Side-chain edits in a minibinder designed against CcdB

The target was the bacterial toxin CcdB: MAQFDIYKTDLELAPLLLEVQSNLLSGLDTKVVIPLIENKKSTPEQLARLHPIVNIEGTEYIIRTAELGAVPKSLLTNKVSNIEDQYRQKIIDALDFLILGF

The starting minibinder was: SIEEEYEGFVKVWYEILKKRSKGDLTAEELRDAIKRTEDLMEAIKDDDDVSDDEKEFMRGTLSNMLAEMYAFLKAVEEEEDNN

Predicted starting complex, target first:
Amino acid sequence: MAQFDIYKTDLELAPLLLEVQSNLLSGLDTKVVIPLIENKKSTPEQLARLHPIVNIEGTEYIIRTAELGAVPKSLLTNKVSNIEDQYRQKIIDALDFLILGF
Amino acid sequence: SIEEEYEGFVKVWYEILKKRSKGDLTAEELRDAIKRTEDLMEAIKDDDDVSDDEKEFMRGTLSNMLAEMYAFLKAVEEEEDNN
Repeated sequence: MAQFDIYKTDLELAPLLLEVQSNLLSGLDTKVVIPLIENKKSTPEQLARLHPIVNIEGTEYIIRTAELGAVPKSLLTNKVSNIEDQYRQKIIDALDFLILGF
Repeated sequence: SIEEEYEGFVKVWYEILKKRSKGDLTAEELRDAIKRTEDLMEAIKDDDDVSDDEKEFMRGTLSNMLAEMYAFLKAVEEEEDNN
């Protein structure tokens, strides 16, 4: 379980979850996550800097940074990817924008 | 459904964030949104139709939104007191 891991879930509201919890805090029973929703081109993205679009195994997803929240780590069991190599800075910029730029 | 109520509130949350970025957010709007968030969190506890995992996800995100709205409210009230 590491920062920037992507988990597949059975949640209707969050088919994928991105873990953004710092690795320094990995011992906590809860993890800070952001839901990913598939990008449907007919839905305009508002606040694009806040909600970056990422490609995971050929499918585009919207990172809905504004819905950041803490969940029990028991929800994070089916790791399918880690997106740090390509998307670390985009995700950090979105988090900074959420926290500092509003 | 409770999921539909959650998604409807997420749209309200996005409007709050937009208004905050423009400086258009008022204390009254924040107090109304805070009340609605708290009421929704109670309704989720009482719901019989969605899974416990879905409830944990909704509670986790709403708790964060609530904390953010209280911080926004404090900042907005300080601005109103200075004007």

All structures here were computed, and every statement about binding is a prediction drawn from a modelled interface, not a measurement.

(1) The first candidate carried T61I, in binder helix 3, where threonine lay against target E67. It came out ahead of the starting design in the prediction and became the incumbent. Isoleucine kept E67 and also reached target G69, although binder E7 lost its salt bridge to target R64. The larger nonpolar side chain probably covered this loop more fully.

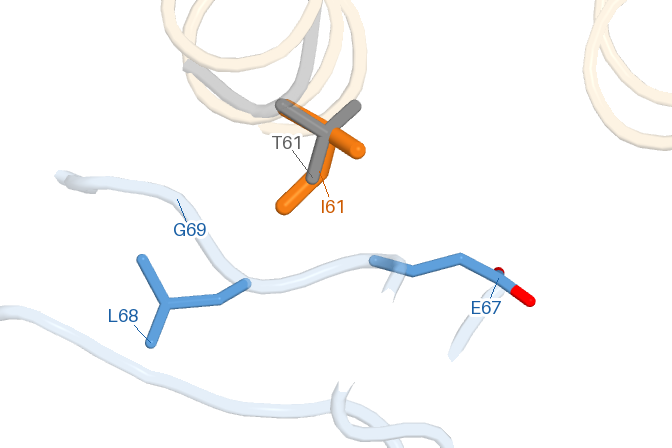
T61I beside target E67, L68 and G69, with the old side chain gray, the new one orange and target residues blue. Each close-up shows one of several predicted models, with close polar atoms joined by dashes; the text follows the consensus of the predictions, so the two can differ.

(2) N64S shortened a helix 3 residue that rested on target L68 and hydrogen-bonded to its backbone. Predicted binding was essentially unchanged, and the incumbent stayed. Serine preserved the hydrogen bond without the packing, suggesting that the packing contributed little.

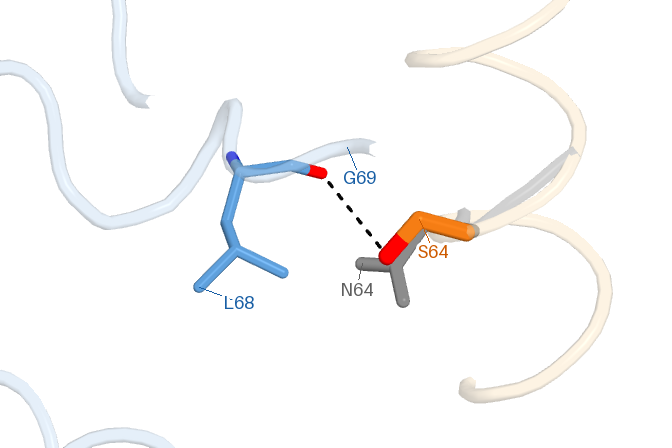
N64S with target L68 and G69.

(3) W13F, in helix 1, replaced a tryptophan that hydrogen-bonded to the backbone of target A66. The edit was predicted to weaken binding and was not kept. Phenylalanine only grazed A66, and its ring has no counterpart to the indole NH, so the missing hydrogen bond was a likely cause.

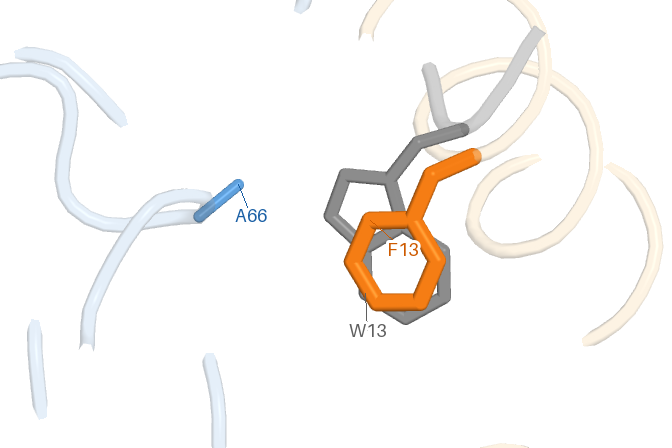
W13F next to target A66.

(4) F57S altered a helix 3 residue nestled among target L11, L13, A14, L17 and P35. This candidate came out far behind in the prediction and was dropped. No reliable pose was obtained, leaving its contacts unknown. A small polar side chain would presumably leave this hydrophobic pocket unfilled.

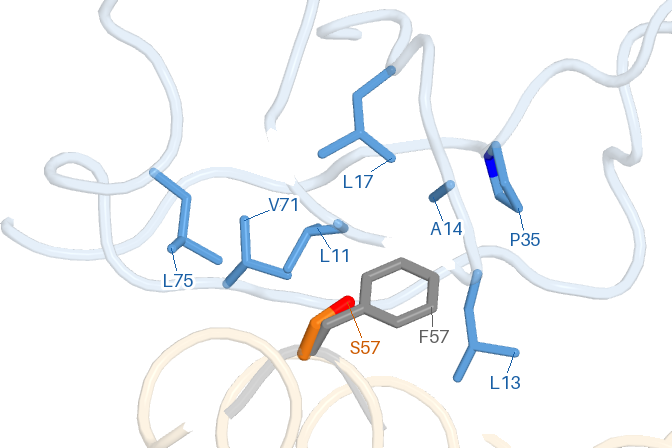
F57S laid onto the earlier design's pose, among target L11, L13, A14, L17, P35, V71 and L75.

(5) E56Y introduced a ring into helix 3, where glutamate touched target P72. Predicted binding weakened sharply, so the incumbent stood. Tyrosine still lay against P72, and the contacts did not explain the loss.

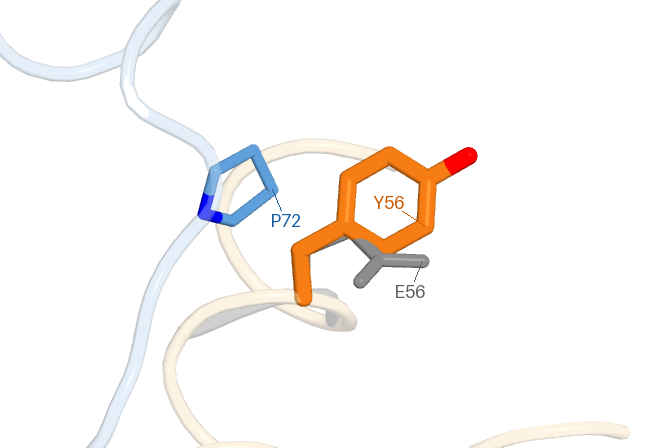
E56Y beside target P72.

(6) F57Y added a hydroxyl to the ring seated among target L11, L13, A14, L17 and P35. It was predicted to strengthen binding, and this candidate, also carrying I61, became the incumbent. Tyrosine retained these contacts except for P35. The pocket evidently accommodated the ring, but no new hydrogen bond appeared to account for the gain.

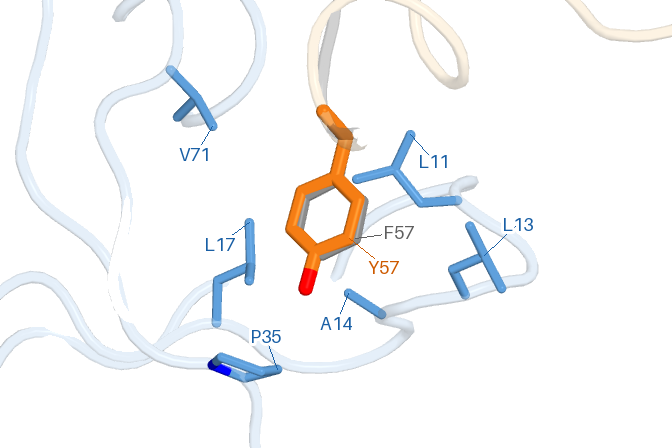
F57Y among target L11, L13, A14, L17, P35 and V71.

(7) K22N changed a helix 1 residue that had no consistent contact with the target. The candidate came out level with the incumbent in the prediction and was not adopted. Asparagine likewise found no steady partner. Binder L17 lost contact with target L47, and binder R20 lost its hydrogen bond to the backbone of target F102, apparently at little net cost.

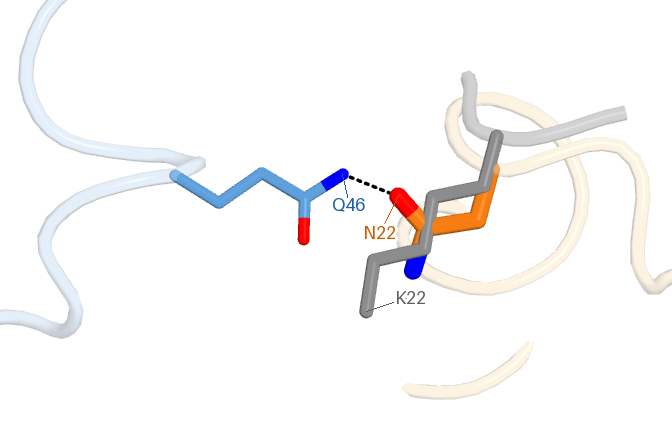
K22N with target Q46.

(8) E3Y replaced a glutamate near the start of helix 1 that sat close to the similarly charged target E12. Predicted binding stayed about the same, as did the incumbent. Tyrosine removed the charge pairing and lay against target E12 and L13. This peripheral site was perhaps too exposed to solvent for either change to matter.

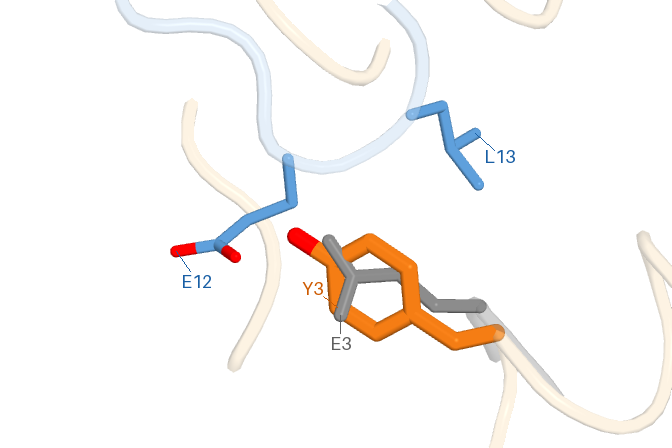
E3Y near target E12 and L13.

(9) W13F was next tried in the design carrying Y57, where the tryptophan both leaned on target A66 and hydrogen-bonded to its backbone. It came out behind in the prediction and was discarded. Phenylalanine maintained the packing this time but lacked the hydrogen bond, supporting the inference that the indole NH mattered.

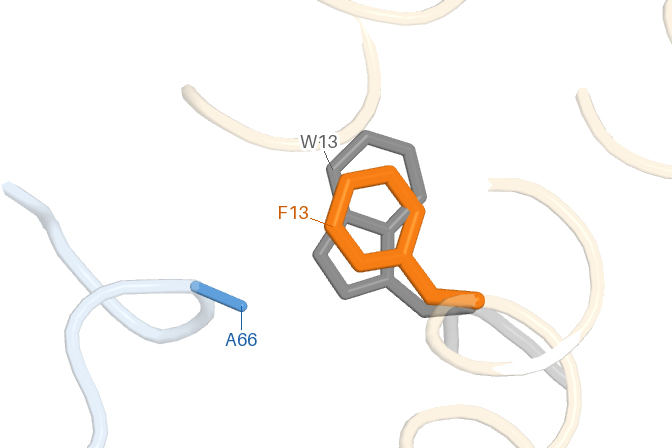
W13F in the Y57 design, next to target A66.

(10) L17K placed a charge in binder helix 1, where leucine contacted target L47 and F102. The edit was predicted to weaken binding greatly and was rejected. Lysine left both partners and merely brushed target L98. Binder W13 also lost its hydrogen bond to target A66, and binder Y14 lost its hold on target R64. A charge on this hydrophobic patch probably unsettled the neighboring stretch of helix.

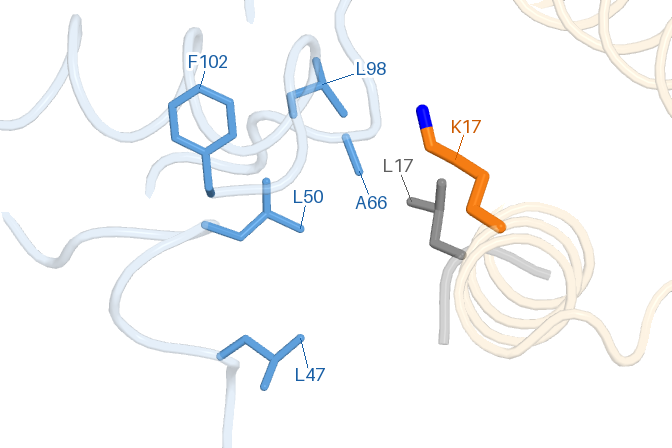
Binder L17K among target L47, L50, A66, L98 and F102.

(11) Y57L substituted an aliphatic side chain for the ring contacting target L11, L13, A14 and L17. The prediction put it far behind the incumbent, which was retained. Leucine reached the target's leucines but missed A14, and binder Y14 packed less extensively. New polar links, from binder Y6 to target E67 and binder E7 to target R64, did not compensate. Together with the serine result, this suggested that the pocket needed the size and shape of an aromatic ring.

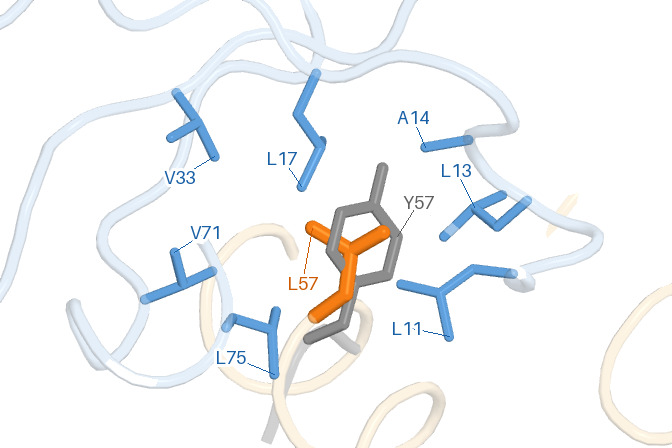
Y57L among target L11, L13, A14, L17, V33, V71 and L75.

(12) E7Y changed a helix 1 glutamate that rested on target L13. Binding was predicted to weaken, and the edit was set aside. Tyrosine still touched L13, while binder L17 lost contact with target L47. That contact had also disappeared with K22N without an overall penalty, so the cause remained unclear.

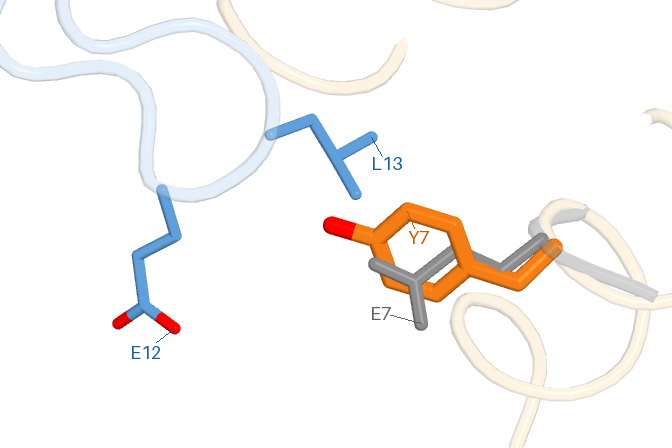
E7Y beside target E12 and L13.

(13) V10I enlarged a helix 1 residue lying against target E67. The prediction showed no appreciable difference, and valine was kept. Isoleucine held the same contact. Binder M65 now touched E67 too, whereas binder Y14 lost its hydrogen bond to target R64 and binder F72 parted from target F102. The extra carbon seemed to be tolerated without net benefit.

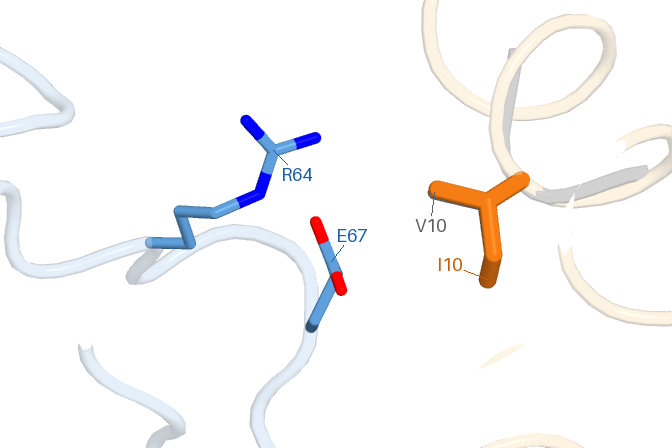
V10I with target R64 and E67.

(14) E54D shortened a helix 3 glutamate that lay along target L11, E12 and L13 and hydrogen-bonded to the backbone of the latter two. It came out far behind in the prediction and was not carried forward. Aspartate kept the hydrogen bonds but no longer packed against L13. Binder E7 also lost L13, and binder R20 and F72 lost interactions with target F102. The shorter reach may have shifted the binder as the carboxylate held on to the loop.

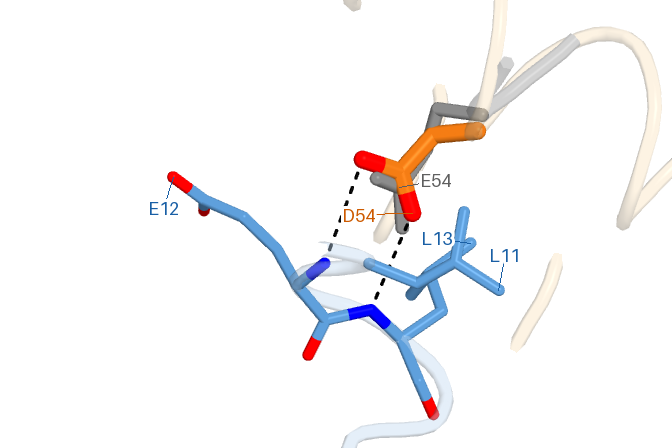
E54D against target L11, E12 and L13.

(15) E7R reversed the charge of the helix 1 residue resting on target L13. The candidate was about even with the incumbent in the prediction and did not replace it. Arginine preserved the L13 contact. Given the tyrosine result, a long, flexible side chain may have mattered more here than the sign of its charge.

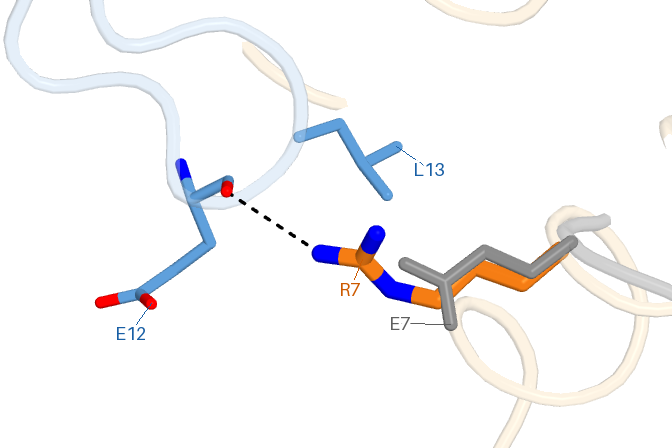
E7R beside target E12 and L13.

(16) D53N neutralized a helix 3 aspartate that touched target L75. Predicted binding was much the same, and the incumbent remained. Asparagine, similar in size, made the same contact, implying that the charge was dispensable.

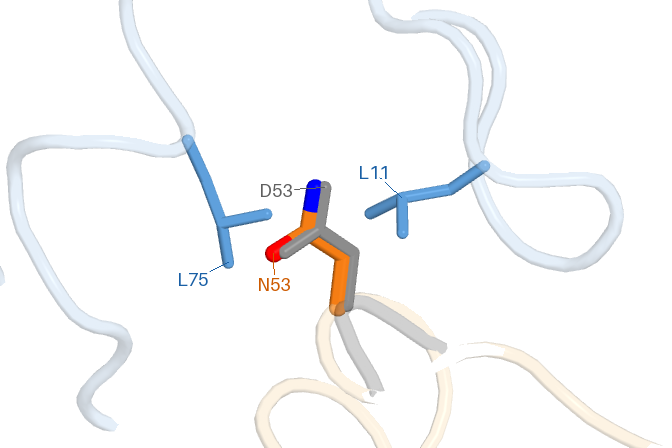
D53N with target L11 and L75.

(17) E54I put a branched hydrophobic residue in place of the glutamate that packed along target L11 to L13 and hydrogen-bonded to that loop's backbone. A large weakening of binding was predicted, and the edit was not kept. Isoleucine formed no such bonds and only skimmed L11 and L13, while binder Y57 lost contact with L13 and some helix 1 packing also disappeared. Taken with E54D, this suggested that the site required both the length and the hydrogen-bond acceptors of glutamate.

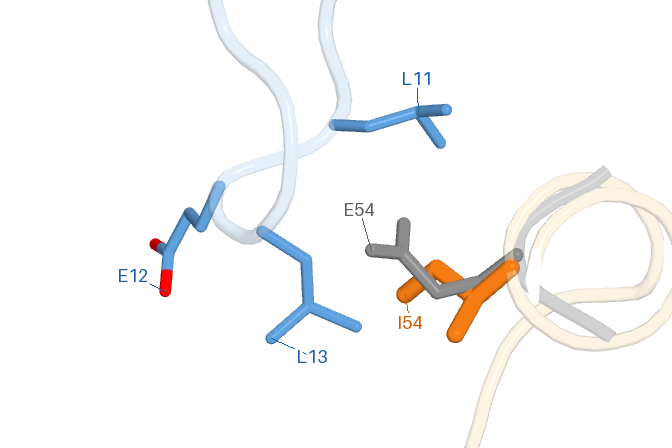
E54I against target L11, E12 and L13.

The best design overall carried F57Y + T61I. It came out ahead of the starting design in the prediction, and its interface was modelled with confidence.

Its sequence was: SIEEEYEGFVKVWYEILKKRSKGDLTAEELRDAIKRTEDLMEAIKDDDDVSDDEKEYMRGILSNMLAEMYAFLKAVEEEEDNN

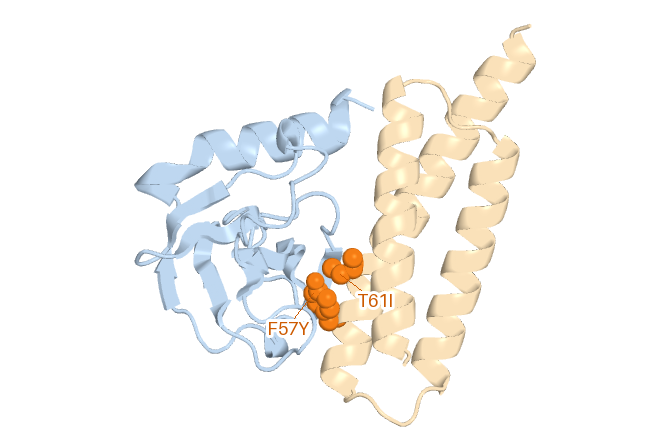
The final complex, with the target pale blue, the binder pale orange and the side chains that differ from the start as orange spheres.

On binder helix 3, the predictions favored an aromatic ring at position 57, tyrosine above phenylalanine, in the pocket formed by target L11, L13, A14 and L17. They also favored glutamate at 54, reaching the backbone of target E12 and L13, and isoleucine over threonine at 61, against target E67 and G69. On helix 1, they favored tryptophan at 13 to donate a hydrogen bond to target A66, and the nonpolar leucine at 17 to meet target L47 and F102. Binder Y14 hydrogen-bonded to target R64 and E67 in the model, but was never edited.

Binder positions 3, 10, 22, 53 and 64 tolerated the substitutions tried, and position 7 accepted either charge. The predictions argued against serine or leucine at 57, a shorter or nonpolar side chain at 54, lysine at 17, phenylalanine at 13, and tyrosine at 7 or 56.